# Nanobody design against a Microbacterium YciI family protein

Target, a YciI family protein from Microbacterium: MRVALQYKPGTVPAERAAENVERLWAWLDQLRDRPEHVMTIALGDHRRIGRATVDSTPPGDFGFTVVDVDDIEGAVALTQGWPEFEWGGAVDVRPEVTP

Starting nanobody, numbered sequentially along the chain: QVQLQESGGGLVQAGGSLRLSCKASGITGYFWITTWYRQAPGKERELVALIFFYGQTNTVDSVKGRFTISRDNVQNTVYLEMNNLKPEDTAVYYCNAQRRPDSGSYWGQGTQVTVSS

In silico complex, binder last:
């Protein structure tokens, strides 16, 4: 089953910013080497297309990884050691809805 | 080739405002971190503010509430809005941009900010 790991940033102190990026990159590289890995995309700032009063997705998703796993708990296990947990970040684990 | 150019420095009276710009050329993506530093004569270079590729910012306590970092992705420019300037803000201001930790970083040439009393 395909599952999305959606990355929500924490609040990183300025003096830890370079170290945090290094740790995040290393963690992503290790995940990319796993057999479950399908794709990883780092995301920049969004442009919203729609009516001006629409307040939808929270700002600050900075990327996602799609993995192919046997069950949702397999995807949750792959989030272990994600560096932004230390800074109050999160990973949303969301299964694909198949047609 | 990636190049950074700072602008917007000058002479200003205490209590005044300036906006510094750091324009990047030779790139079509995001830097992971863009940072403003400053260096006063005879002092070590110090971090002032930074912005991550996903838009989160951090500003050091000494300028918090007075300085704001922001980004315009259409113009590939990072700004430092400086308000309520004080003589102790006098320095050469540098921008630094980093794509990955192991691929090095890029520095601008700096822009002088002088705040008179």

Every structure and effect described here comes from computational prediction, not from measurement.

## The target's helical face

I33L in the binder's CDR1 is predicted to make a better binder than the starting design. I33 rests against target A17 and V21, and L33 keeps these helix contacts while also reaching A18. Leucine is just as hydrophobic but branches farther from the backbone, which may suit this patch of small nonpolar residues. I33L is carried forward.

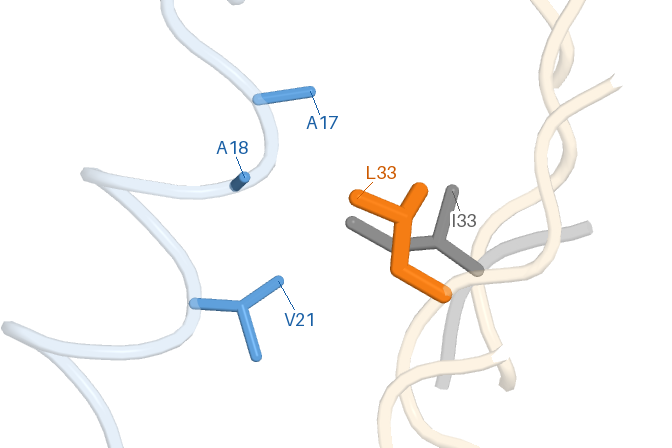
I33L beside target A17, A18 and V21, with the old side chain in gray, the new one in orange and target residues in blue. Dashes in these pictures mark polar contacts in a single prediction; the text follows the consensus of the predictions, so the two can differ.

With F52Y, N58D, Q98L and R100Y applied, modelled binding to the target is enhanced. In CDR3, Q98 only grazes the helix, whereas L98 packs against target A18 and W25. Y100 keeps the contact that R100 makes with target W25 and adds hydrogen bonds to D29 and R32.

CDR2 gives up some contact. Y52 retains target V21 but not V12 or A17, and D58 loses the hydrogen bond from N58 to the target V12 backbone. Binder L50 also leaves target A17, and binder P101 leaves W25. The CDR3 gains plausibly outweigh these losses, though no single replacement can be credited. All four are kept.

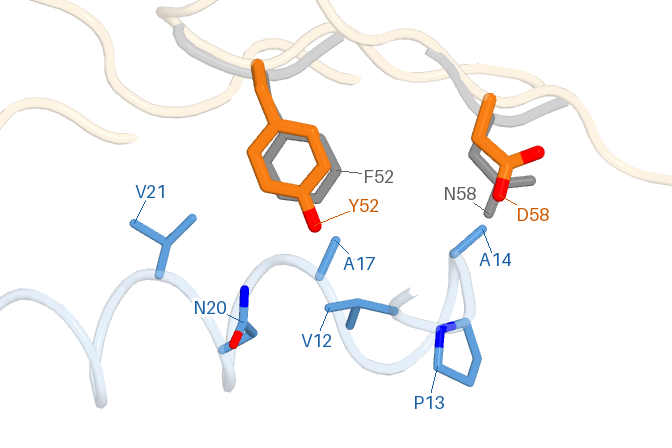
F52Y and N58D near target V12, A14, A17 and V21.

Against the best design so far, Y52T loses on predicted binding by a wide margin. Binder Y52 lies against target V21, and with threonine there the complex cannot be modelled reliably. A short, branched side chain probably cannot cover the helix as an aromatic ring does. Y52 stays.

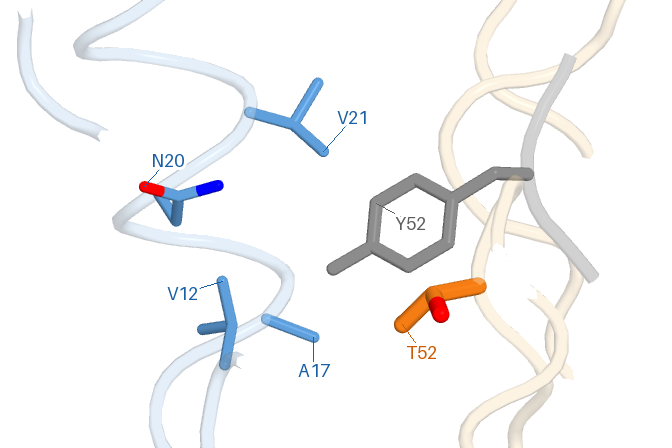
Y52T near target V12, A17, N20 and V21.

## CDR2 and the surrounding contacts

For F53L, R99F and D102L together, predicted binding moves sharply downward. Binder F53 nestles against target A42, L43 and F62, all strand residues, while R99 and D102 in CDR3 only brush target W25. The variant has no dependable binding pose and is dropped. Losing the ring from a hydrophobic patch is a plausible cause, but the CDR3 replacements could also contribute.

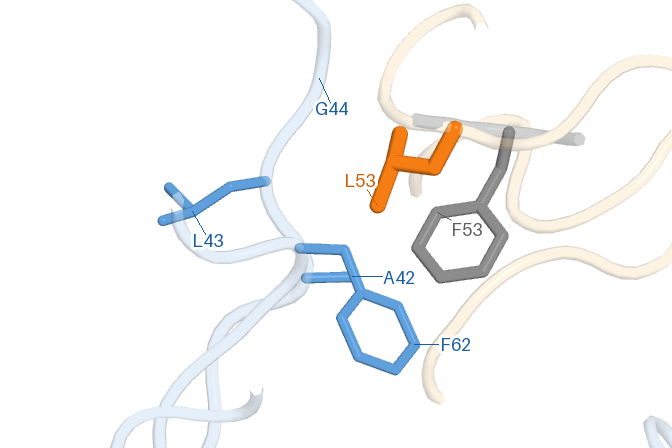
F53L beside target A42, L43, G44 and F62.

The variant with L33M, L50G, Y54W and L98I is predicted to bind much less strongly. It alters nonpolar contacts across the interface: binder L33 on target A17 and A18, L50 on A14, Y54 on P9 and F62, and L98 on A18 and W25. Glycine removes a side chain, tryptophan adds bulk, and the other replacements change shape. No convincing complex emerges to show which matters most, and none is kept.

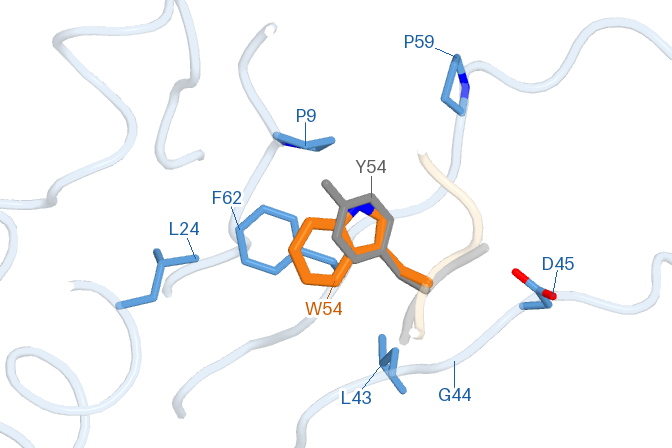
Y54W among target P9, L43, P59 and F62.

Y52R, G55A and L98F in the binder are expected to give a far poorer design than the best so far. R52 trades packing on target V21 for a hydrogen bond to the V12 backbone. A55 touches target D45 but lacks the backbone hydrogen bond that G55 makes to it. F98 sits on target V21 and E22, where L98 covers A18 and W25. The new contacts appear to be poor substitutes for the old ones, and the set is discarded.

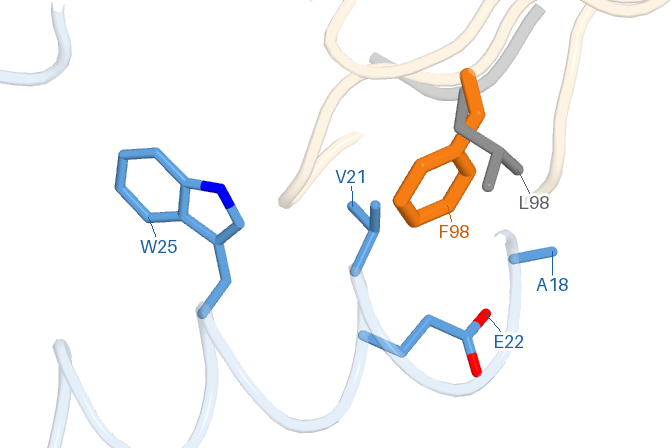
L98F beside target A18, V21, E22 and W25.

With Y30F, L33F, Y52I and F53T applied, computed binding is much reduced. Binder Y30 makes only glancing contact with target G44, but the other positions are well engaged. L33F puts a large ring where leucine meets target A17 and A18, while Y52I and F53T remove the rings from target V21 and the strand patch. Crowding and lost packing could both contribute, although the pose is too uncertain to tell. The variant is set aside.

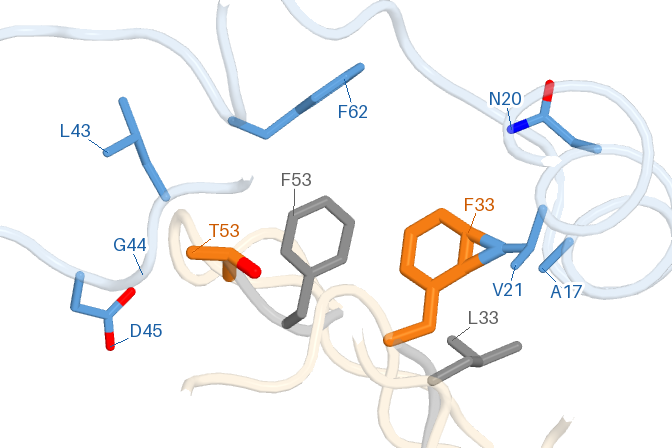
F53T and L33F with target A17, V21, L43 and F62.

Against the best design so far, the combination of Y52S, G55N and L98M is predicted to lose heavily on binding. It replaces the ring on target V21, the glycine bonded to target D45 and the leucine on target A18 and W25. No trustworthy pose is found, and the variant is not kept. Serine at binder position 52 could be enough to explain this, given the result with threonine alone.

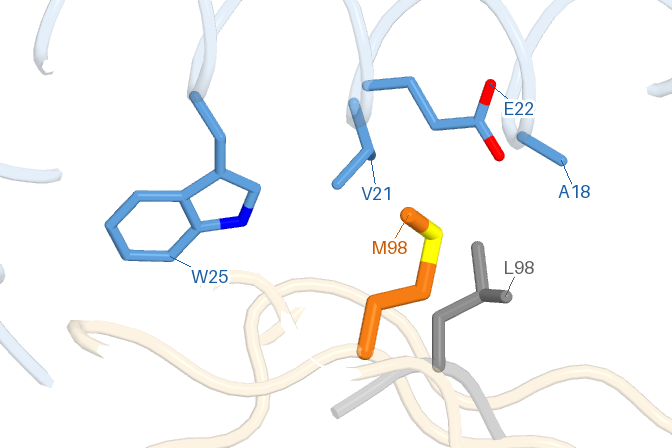
L98M beside target A18, V21, E22 and W25.

For Y52I alone, the expected direction of binding is steeply downward. Where Y52 packs against target V21, I52 only skims V12, A17 and V21. Binder F53 also loses target A42 and L43, and G55 loses its hydrogen bond to target D45.

New contacts form from binder L50 to target A17, Y54 to E84 and Q56 to the V12 backbone, but they do not seem to compensate. Hydrophobicity alone appears insufficient at position 52, where the ring may also help seat the rest of CDR2. Y52 is retained.

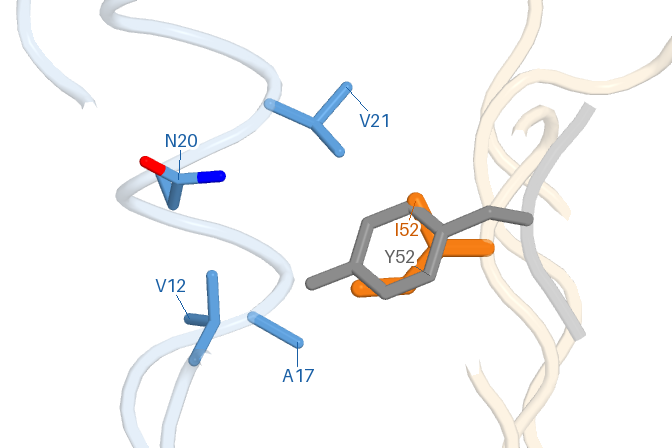
Y52I near target V12, A17, N20 and V21.

## The loops around target P59

The variant with Y30G, F31L and Q56L is predicted to bind more strongly. The replaced residues themselves do little at the interface. Binder Y30 grazes target G44, while G30 has no lasting contact, and neither F31 nor L31 has one. In CDR2, a faint contact from Q56 to target P9 and G10 gives way to an equally faint one from L56 to P59.

The gains appear next door in CDR1, where binder W32 now packs against target L24 and L33 regains V21. Smaller residues at 30 and 31 may let the loop settle closer to the helix, but their effect cannot be separated from that of Q56L. All three are carried forward.

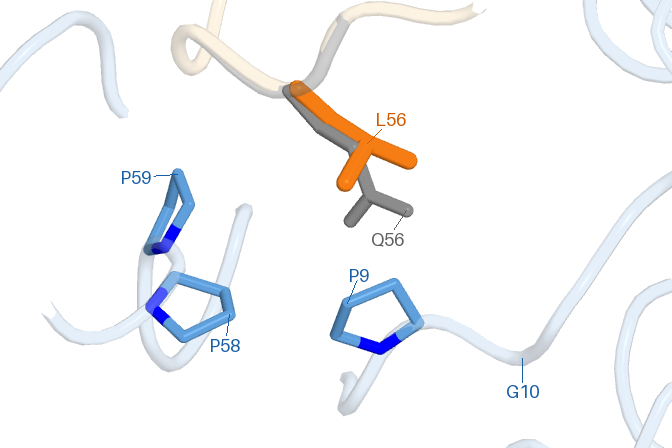
Q56L near target P9, G10, P58 and P59.

Y54L is expected to make a far poorer binder than the best design so far. Binder Y54 packs against target P9, P59 and F62, and the leucine variant cannot be placed on the target with confidence. Prolines and phenylalanine pair well with a flat aromatic face, which leucine lacks. Y54 stays.

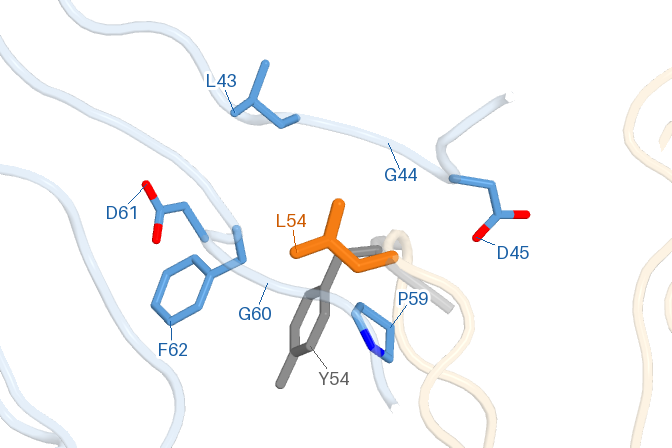
Y54L overlaid on the earlier design's pose, near target L43, P59 and F62.

With Y54E, L56I and D58K applied, predicted binding is greatly reduced. E54 replaces the ring on target P9, P59 and F62 with a negative charge. L56I alters a marginal contact with target P59, and D58K reverses the charge of a residue resting on target A14. The modelled complex is unreliable, so the causes cannot be separated, though losing Y54 is a likely one. None of these is kept.

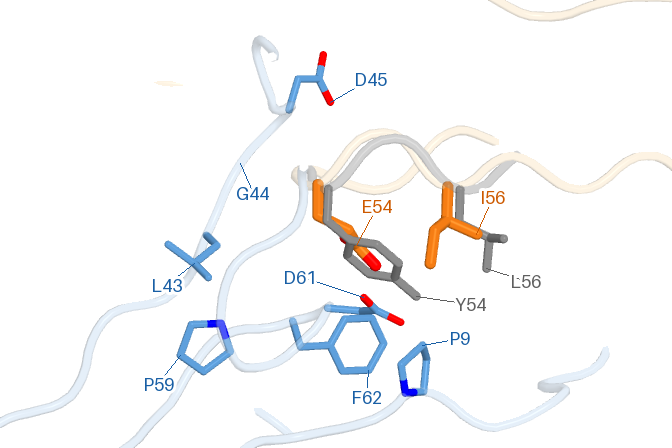
Y54E and L56I near target P9, D45, P59 and F62.

Against the best design so far, G55N loses on computed binding. Binder G55 bonds to target D45 through its backbone. N55 still hydrogen-bonds to D45 and also packs against it, while binder L98 loses contact with target V21. The local contacts do not explain the decline. Glycine may allow a backbone shape or close approach that a side chain disturbs, and it is retained.

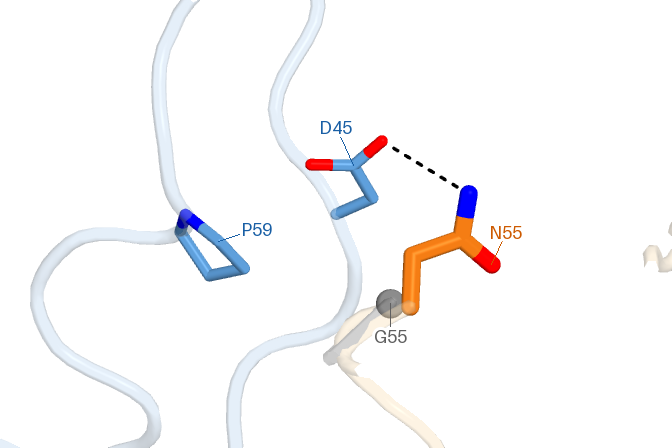
G55N beside target D45 and P59.

## The aromatic contacts of CDR3 and CDR2

For Y100W, predicted binding shifts far downward. Binder Y100 packs against target W25 and D29 and hydrogen-bonds to D29 and R32. W100 keeps the W25 contact and the bond to D29, but loses the D29 packing and the bond to R32. Elsewhere, binder N73 loses its bond to target D45, and L98 leaves target V21.

A tyrosine hydroxyl can both donate and accept hydrogen bonds, whereas the indole NH only donates. This may explain why tyrosine better suits an acid and a base side by side. Y100 stays.

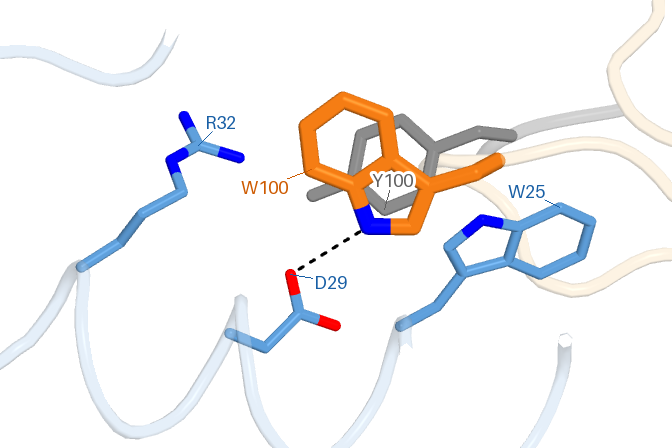
Y100W beside target W25, D29 and R32.

The Y54H variant is expected to bind less strongly. Binder H54 keeps target F62 but no longer reaches P9 or P59. Contacts shift elsewhere too: binder Y52 bonds to target N20, Y100 gains V21 and P101 gains W25, while W32 loses L24 and L98 loses V21 and W25. The predicted cost is milder than with leucine, suggesting that a smaller ring does part of the job. Tyrosine is kept.

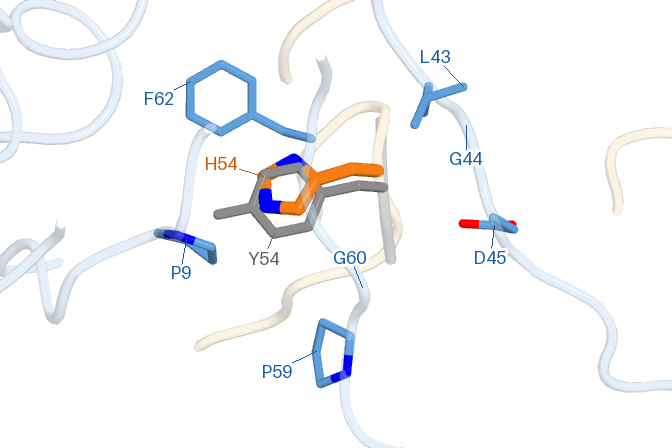
Y54H among target P9, L43, P59 and F62.

Y52D, Y54D and Y100L in the binder are predicted to yield a much poorer design than the best so far. They remove the rings lying on target A17 and V21, on P9, P59 and F62, and on W25 and D29. Aspartate is short and costly to bury against nonpolar surfaces, and leucine cannot supply the side-chain hydrogen bonds of Y100. No credible pose results, and the variant is dropped.

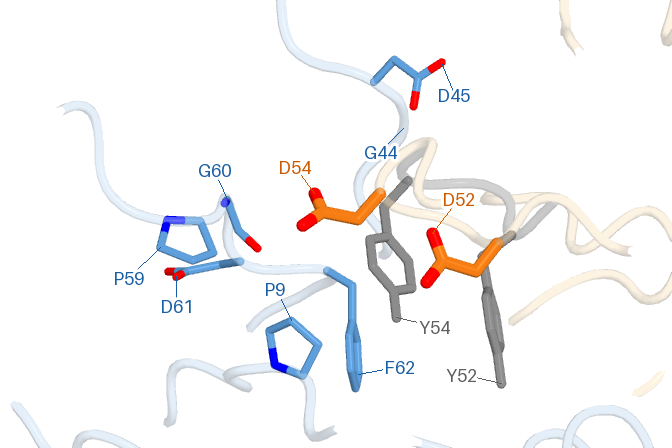
Y54D and Y52D near target P9, D45, P59 and F62.

With D58N, Y100F, D102G and S103G applied, modelled binding is much weaker. Binder N58 keeps target A14 and recovers the bond to the V12 backbone. F100, lacking a hydroxyl, leaves target W25, D29 and R32 for A18, V21 and E22. The faint contact at binder position 102 moves from target W25 to E22, and position 103 remains unengaged.

The whole pose shifts. Binder W32 loses target V21, L24 and W25, while L31 gains W25 and L50 gains A17. The Y100 hydroxyl may hold the binder in register, although the new glycines could also loosen CDR3. The set is not kept.

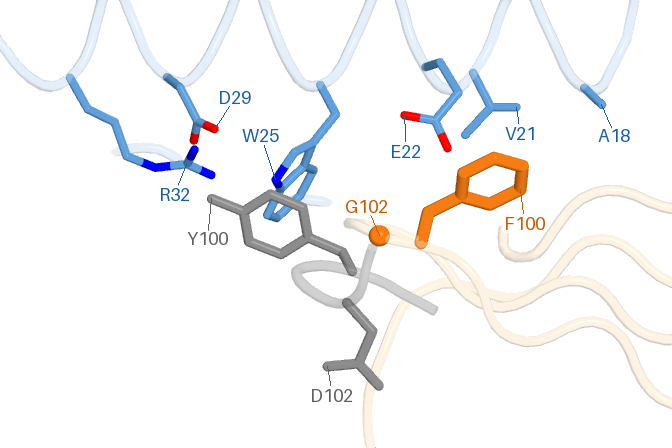
Y100F and D102G near target V21, E22, W25, D29 and R32.

Against the best design so far, G55R is expected to lose on binding by a large margin. Binder G55 bonds to target D45 through its backbone, so arginine might seem a natural partner, yet no reliable complex is predicted. As with asparagine, a side chain seems poorly accommodated here, and the larger one fares worse. G55 stays.

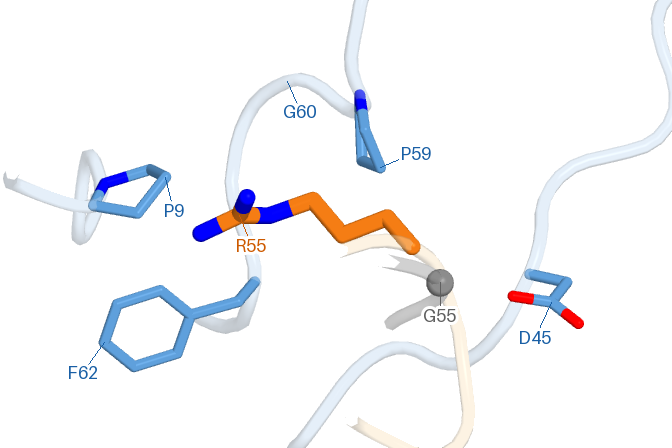
G55R overlaid on the earlier design's pose, near target D45, P59 and F62.

## What this target wants from a binder

The best design overall carries Y30G, F31L, I33L, F52Y, Q56L, N58D, Q98L and R100Y. It is predicted to bind far better than the starting nanobody, with a confidently modelled interface.

Final sequence: QVQLQESGGGLVQAGGSLRLSCKASGITGGLWLTTWYRQAPGKERELVALIYFYGLTDTVDSVKGRFTISRDNVQNTVYLEMNNLKPEDTAVYYCNALRYPDSGSYWGQGTQVTVSS

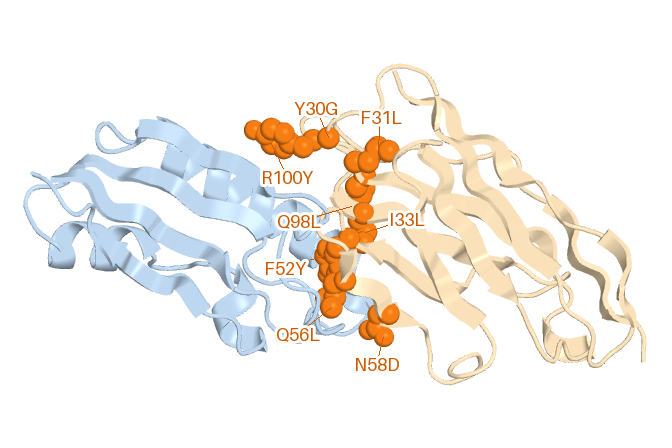
The final complex, with the target in pale blue, the binder in pale orange and the side chains that differ from the start as orange spheres.

The predictions favor nonpolar coverage of the target's helical face. Binder W32 spans target V21, L24, W25, L28 and A42, with leucines at 33 and 98 covering A17, A18, V21 and W25 between them. Binder L47, L50 and D58 rest on target A14. At binder position 100, tyrosine is preferred, packing on target W25 while bonding to D29 and R32.

In CDR2, the predictions favor aromatic rings: Y52 on target A17 and V21, Y54 on P9, P59 and F62, and probably F53 on A42, L43 and F62, though position 53 is never varied alone. Target D45 is held by the backbone of binder G55, a salt bridge from framework R71 and a hydrogen bond from framework N73. Smaller residues at binder positions 30 and 31 may help indirectly.

The modelled results argue against non-aromatic residues at binder positions 52 and 54, a smaller ring at 54, a side chain at 55, and replacing Y100, even with another aromatic. New hydrogen bonds do not appear to repay the loss of well-fitted packing.